The target is an N-acetyltransferase domain-containing protein from the Terrabacteria group.

Target sequence: MVPGNTDIANYSSFNNMVDRLNCSEVDEGFVPTTTLFYFKDSIIIGAVDIRHQLNDKLSNIGGHVGYGVAKSYRGKGYATILLEKALDELKTLNVEVVLMTCNPLNFASQTVMKKCGGYQIESYIKKNGKPVHRYHIPNTK

Starting minibinder: MKKKIEAIFTIKYDEDDKNTPILSLEVYVDDELYDKVEYKKDSKILSIPKLLKKFEKIIEKVLKKLK

Modelled complex:
């Protein structure tokens, strides 16, 4: 039975995080993680997955941070709040340069990354020839 | 009159123990910590959907108490 927040339950990044956290699959490259679910009142409005370190796959696609915001709460600054929480956690783990990746057409995510001090680095090209945009976010302060 | 209620549910997998994540729920009322619980749980019996549903109900009780 699905929780009461249908908006967040229907988007793929959140479902991917929930599926990974329920992990019944072998993960060849386990990395330590922190996942945060953010509630406003009794409603989950967003979540962020924080990988404490990178393996080879995460260095190309995924990076340190993945987040999602429920559809009805997008465009209201919550993505920035979630990313800032992730940067704070990673700072306590001495991660001084944070890697994030996104689909090139995800302009909202790229705007949030730049607001947090991110800058684009060399893209990764998937096997199907499609690029993944990659960003570094300095995290020393 | 209306209290601002927020909560953060955290699941943390340590490098040394991928089988026993640390779970925490922090509930904030008007930006101040109201309650915090933290415990470890066996990942084999962990159900994130069930936990999220349980936490929604806990927060609803706090909302009714403080309305």
């Amino acid at each position: 039975m699905v929780p009461g927040n249908t908006d967040i339950a229907n988007y793929s990044s959140f479902n991917n995080m929930v599926d990974r956290l329920n992990c019944s699959e072998v993960d060849e490259g386990f990395v330590p993680t922190t996942t945060l679910f953010y509630f406003k009142d009794s409603i989950i409005i967003g979540a962020v997955d924080i990988r404490h370190q990178l393996n080879d796959k995460l260095s190309n696609i995924g990076g340190h941070v993945g987040y999602g915001v429920a559809k009805s709460y997008r465009g209201k600054g919550y993505a920035t709040i979630l990313l800032e929480k992730a940067l704070d956690e990673l700072k306590t783990l001495n991660v001084e340069v944070v890697l994030m990746t996104c689909n090139p057409l995800n302009f909202a995510s790229q705007t949030v990354m730049k607001k947090c001090g991110g800058y684009q680095i060399e893209s990764y090209i998937k096997k199907n020839g499609k690029p993944v945009h990659r960003y570094h976010i300095p995290n020393t302060k | 009159m209306k209290k601002k209620i927020e909560a953060i549910f955290t699941i943390k997998y340590d490098e040394d123990d991928k089988n026993t994540p640390i779970l925490s729920l922090e509930v904030y009322v008007d930006d101040e910590l109201y309650d915090k619980v933290e415990y470890k749980k066996d990942s084999k019996i962990l159900s994130i959907p069930k936990l999220l549903k349980k936490f929604e109900k806990i927060i609803e009780k706090v909302l009714k108490k403080l309305k």

All structures and binding outcomes here are computed predictions, with no affinity measurements behind them.

## Step 1: Y13->Q and P49->M

Binder Y13 packed on target F30 and made a backbone hydrogen bond with T33, while helix residue P49 touched target V18. Replacing both gave a poorer predicted binder. Q13 added hydrogen bonds to T33, but M49 found no steady partner and the pose shifted. Binder I48 and L52 left target F37, a loss that may have outweighed the polar gains.

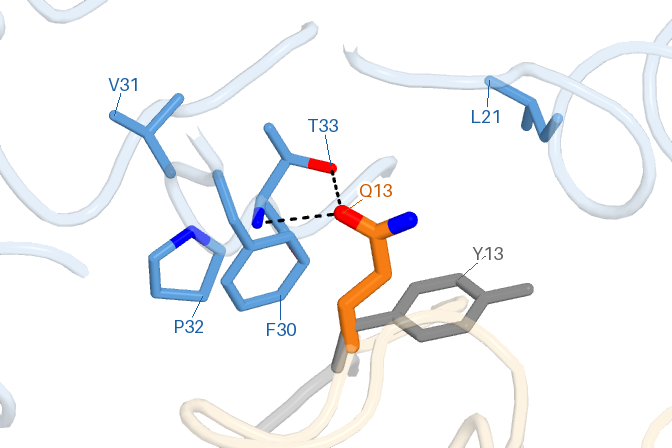
Y13->Q near target F30, P32 and T33, with the old side chain gray, the new one orange and target residues blue. Only one of the repeated predictions is pictured each time, with dashes for its possible hydrogen bonds; some don't hold up in repeat predictions, and the text doesn't count them.

## Step 2: I5->R and T10->S

In the binder's first strand, I5 made a backbone hydrogen bond with target D41, and T10 grazed T34 through L36. These substitutions were predicted to destabilize the complex. The D41 bond disappeared as the binder moved, suggesting weaker strand pairing.

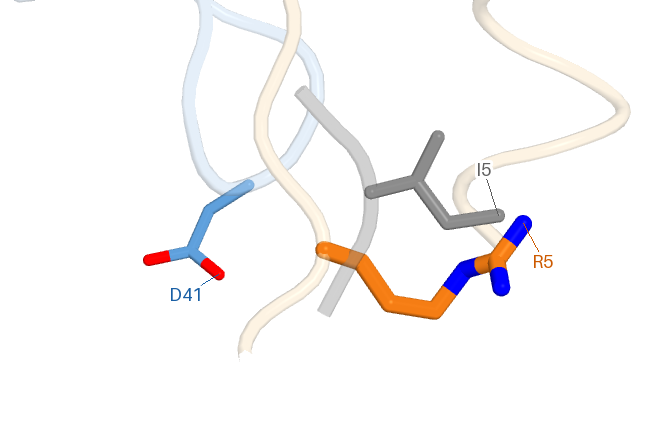
I5->R beside target D41.

## Step 3: E6->M and L63->I

Binder E6 packed against and hydrogen-bonded to target Y38, and helix residue L63 touched D41. The variant was a much poorer predicted binder, with no reliable placement. Methionine lacks glutamate's carboxylate, a possible cause, though L63->I could also have contributed.

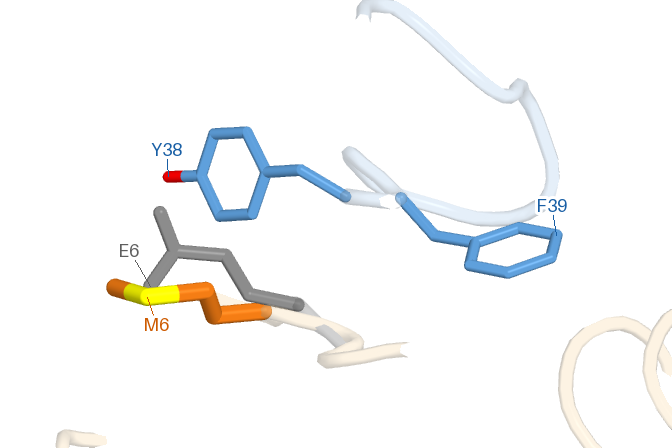
E6->M overlaid on the earlier pose, with target Y38 and F39.

## Step 4: L52->F and E56->D

On the binder helix, L52 nestled against target F14, F37 and I44, and E56 lay on F39. Together, the substitutions were predicted to destabilize the complex severely, leaving its geometry uncertain. Phenylalanine may have crowded the hydrophobic patch, or aspartate may have been too short.

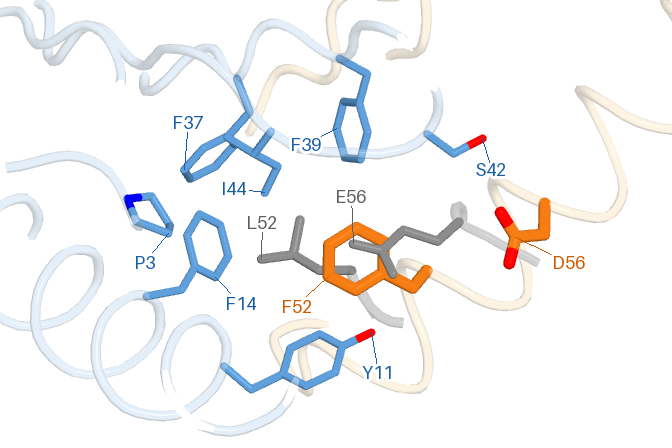
L52->F and E56->D with target F14, F37, F39 and I44.

## Step 5: K12->R and P21->V

Binder K12 rested on target H52, while P21, in the second strand, had no steady target contact. This pair was predicted to stabilize the complex and became the working design. R12 packed on target T34 and formed a salt bridge with E89, and binder E15 gained a hydrogen bond to H52. Arginine's reach plausibly helped, although valine may also have suited the strand better than proline.

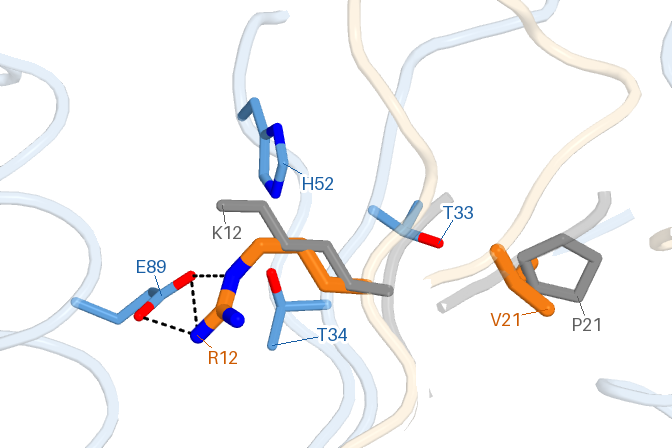
K12->R and P21->V with target T34, H52 and E89.

## Step 6: I5->R and E6->W

These binder neighbors held target D41 through the backbone and Y38 through the side chain, respectively. Changing both made a far poorer predicted binder that could not be placed with confidence. Tryptophan's bulk and the loss of the glutamate hydrogen bond are possible reasons, but R5 was not ruled out.

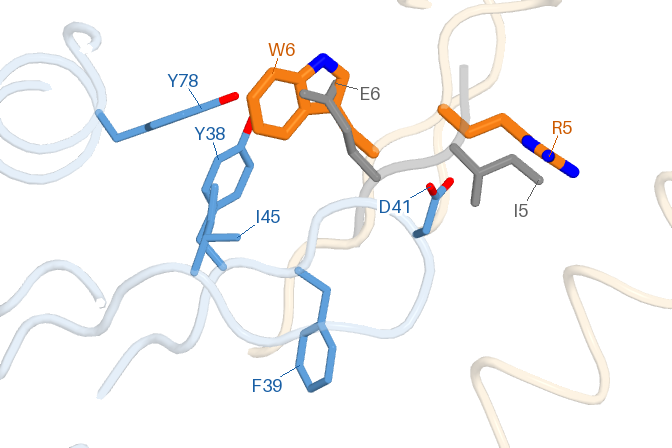
I5->R and E6->W overlaid on the earlier pose, with target Y38 and D41.

## Step 7: I8->V and L52->F

Binder I8 packed on target L36 and K85, and L52 now touched V18, F37 and I44. A large destabilization was predicted, and no dependable pose emerged. Both variants containing F52 had ended this way, suggesting limited room there, although neither isolated it.

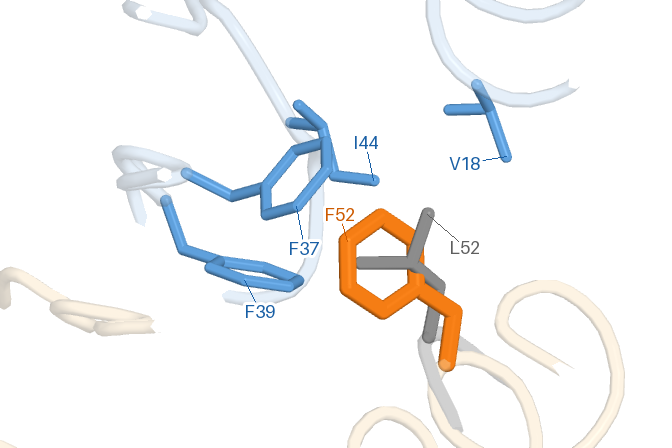
L52->F overlaid on the earlier pose, with target V18, F37 and I44.

## Step 8: Y13->P and E56->Q

Binder Y13 lay on target F30 and P32 and bonded to the T33 backbone, while E56 now only brushed F39, S42 and I44. The result was a better predicted binder, and both substitutions joined the working design. P13 gave up tyrosine's contacts and packed on target H52. Q56 settled against F39 and I44 and hydrogen-bonded to the S42 backbone. Its neutral amide can donate a hydrogen bond where a carboxylate cannot, which may explain part of the gain.

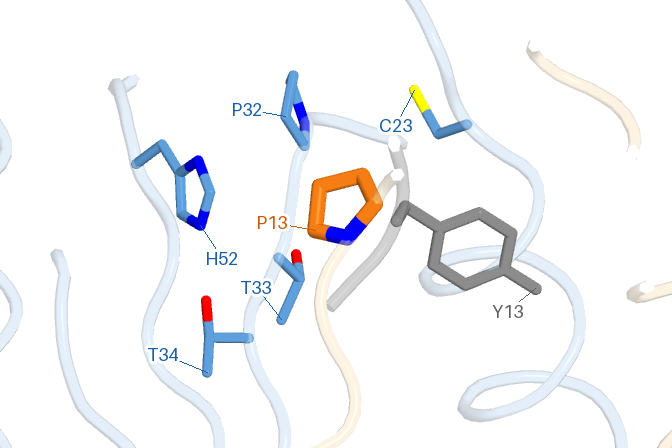
Y13->P with target P32, T33 and H52, the old binder overlaid on the new pose.

## Step 9: S43->R and E60->R

Binder loop residue S43 hydrogen-bonded to target N22, and helix residue E60 touched S42. Predicted stability was essentially unchanged, so the working design stayed. R43 had no lasting partner and R60 only skimmed S42, suggesting that the original contacts mattered little.

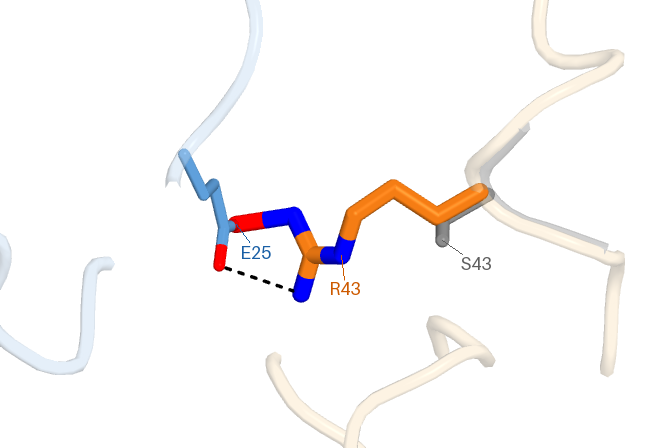
S43->R with target E25, the old binder overlaid on the new pose.

## Step 10: E6->L and Q56->M

Binder E6 hydrogen-bonded to target Y38, and Q56 to the backbone of S42. With both replaced, the complex was predicted to be strongly destabilized, and the pose became unreliable. These hydrophobic side chains could preserve neither bond, which probably contributed.

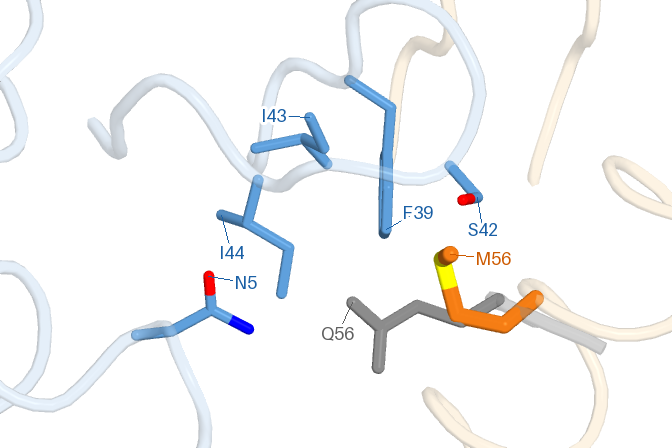
Q56->M overlaid on the earlier pose, with target F39, S42 and I44.

## Step 11: I5->R and T10->R

Binder I5 paired with the backbone of target D41, and T10 lightly touched T34 through L36. The variant was neither a better nor a poorer predicted binder and was not kept. R5 retained the backbone bond and added a salt bridge to D41, so arginine could be accommodated there. R10 packed on T34 and L36 and bridged to E89, but binder R12 lost its own E89 bridge, apparently trading one for the other.

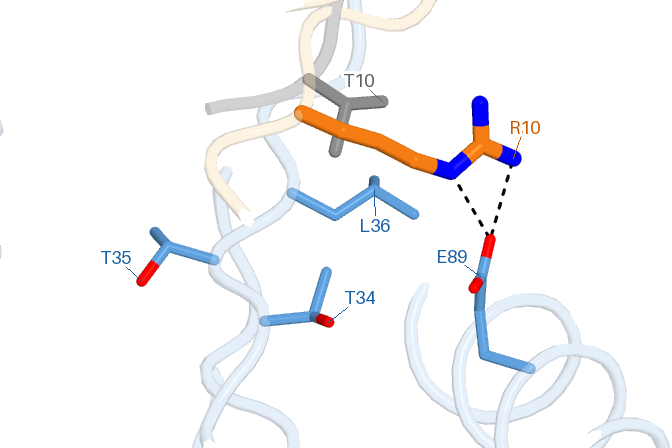
T10->R with target T34, L36 and E89.

## Step 12: E6->N and I8->V

Binder E6 engaged target Y38, and I8 covered L36 and K85. Shortening both produced a much poorer predicted binder. Yet N6 still hydrogen-bonded to Y38, and V8 kept its partners and added Y38. The R12 bridge to target E89 disappeared, but the contacts do not fully explain so large a drop.

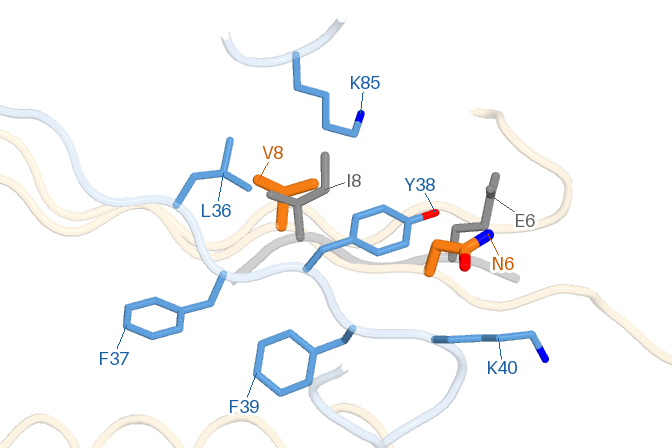
E6->N and I8->V with target L36, Y38 and K85.

## Step 13: S43->I and K61->P

Binder S43 bonded to target N22, while helix residue K61 had no regular target contact. These substitutions were predicted to destabilize the complex greatly. I43 packed on target L21 and N22, while binder R12 lost its E89 bridge and E60 left S42. Since losing the serine was tolerated in step 9, a proline distorting the helix is the likelier cause.

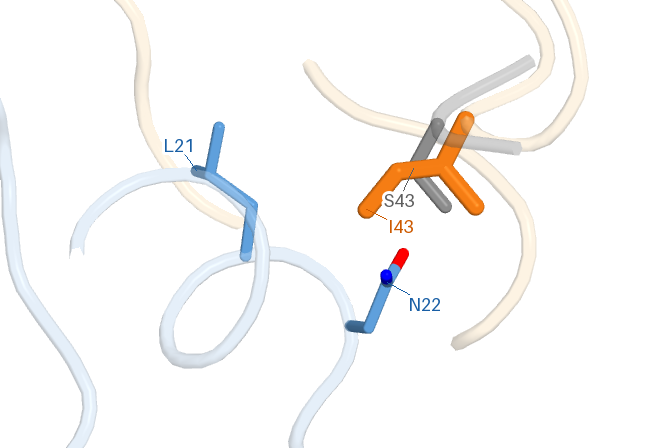
S43->I beside target L21 and N22.

## Step 14: I5->Y and I59->F

Binder I5 bonded to the target D41 backbone, and helix residue I59 fitted against F39, D41 and S42. The two aromatics made a far poorer predicted binder. Y5 kept the backbone bond, while F59 lost only D41. An awkward fit is possible, but the contacts reveal little.

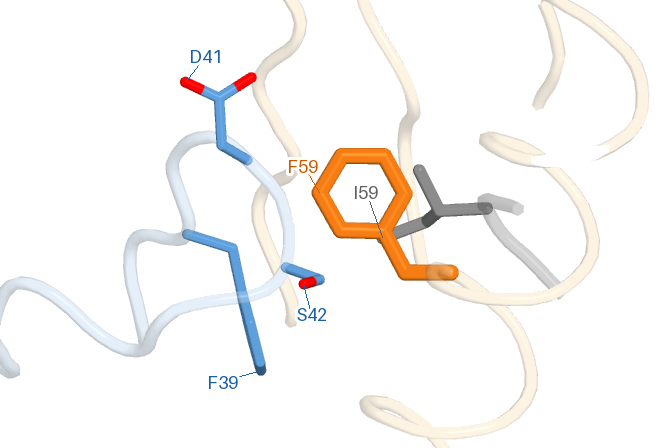
I59->F with target F39, D41 and S42.

## Step 15: K36->F and I48->V

Binder K36, in the third strand, had no steady target partner, and I48 packed on target M17 and F37. The predicted complex was about equally stable, and the working design was retained. F36 remained unengaged, while V48 kept F37 and exchanged M17 for V18, so a smaller branched residue seemed adequate.

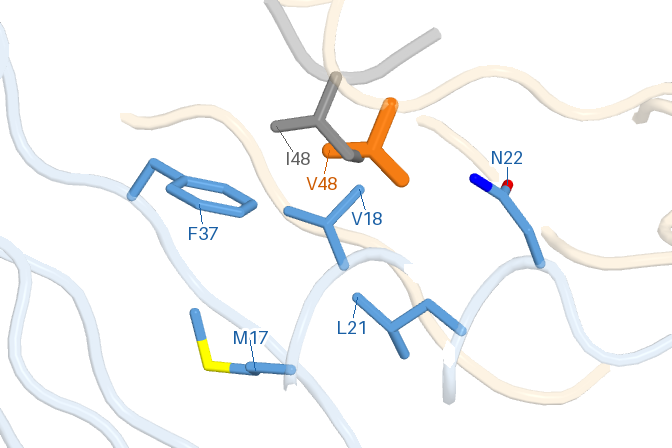
I48->V with target M17, V18 and F37.

## Step 16: F9->M and I59->Q

Binder F9 packed on target F37 and paired with its backbone, while I59 touched F39, D41 and S42. This combination was predicted to destabilize the complex. M9 kept both F37 interactions, and Q59 bonded to the S42 backbone but lost D41. Binder E60 and L63 also left the target, suggesting a loosened helix end.

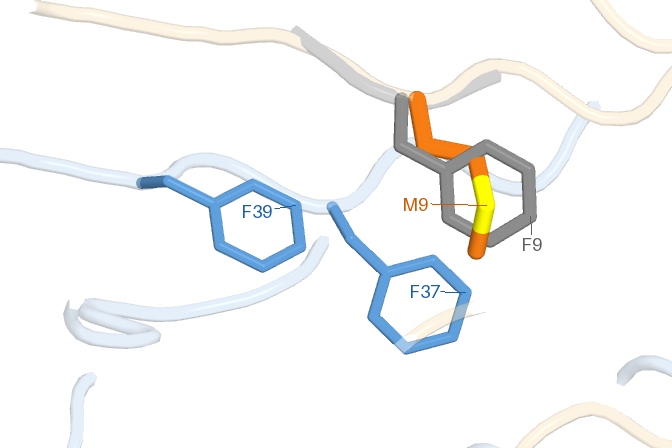
F9->M with target F37 and F39.

## The resulting design

The best design came from step 8 and carried K12->R, Y13->P, P21->V and E56->Q. It was a far better predicted binder than the start, with a confidently modelled interface.

Final sequence: MKKKIEAIFTIRPDEDDKNTVILSLEVYVDDELYDKVEYKKDSKILSIPKLLKKFQKIIEKVLKKLK

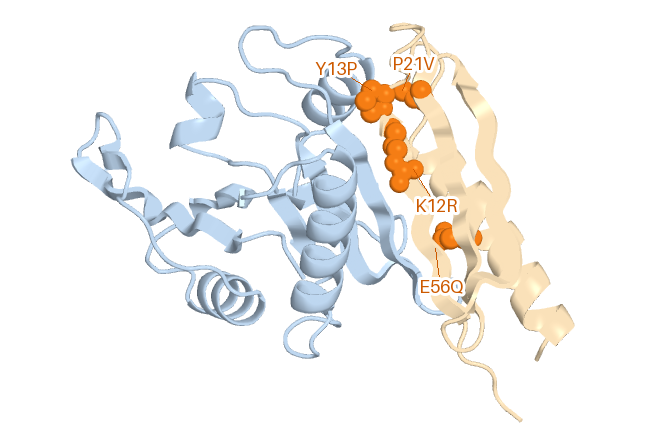
The final complex, with the target pale blue, the binder pale orange and the substituted side chains as orange spheres.

The predictions favor a binder strand whose residues 5, 7, 9 and 11 pair through their backbones with target D41, F39, F37 and T35. Along it, they favor glutamate at 6 against Y38, isoleucine at 8 on L36, phenylalanine at 9 on F37 and an arginine reaching E89, with proline at 13 beside H52.

On the helix, they favor aliphatic side chains at 48, 52 and 59 over target F37, I44 and F39, plus glutamine at 56 to bond with the S42 backbone. They argue against replacing E6, shortening I8, putting aromatics at 52 or 59, or adding proline at 61, while extra arginines brought no net gain. Because substitutions always came in pairs, each single-position preference remains an inference.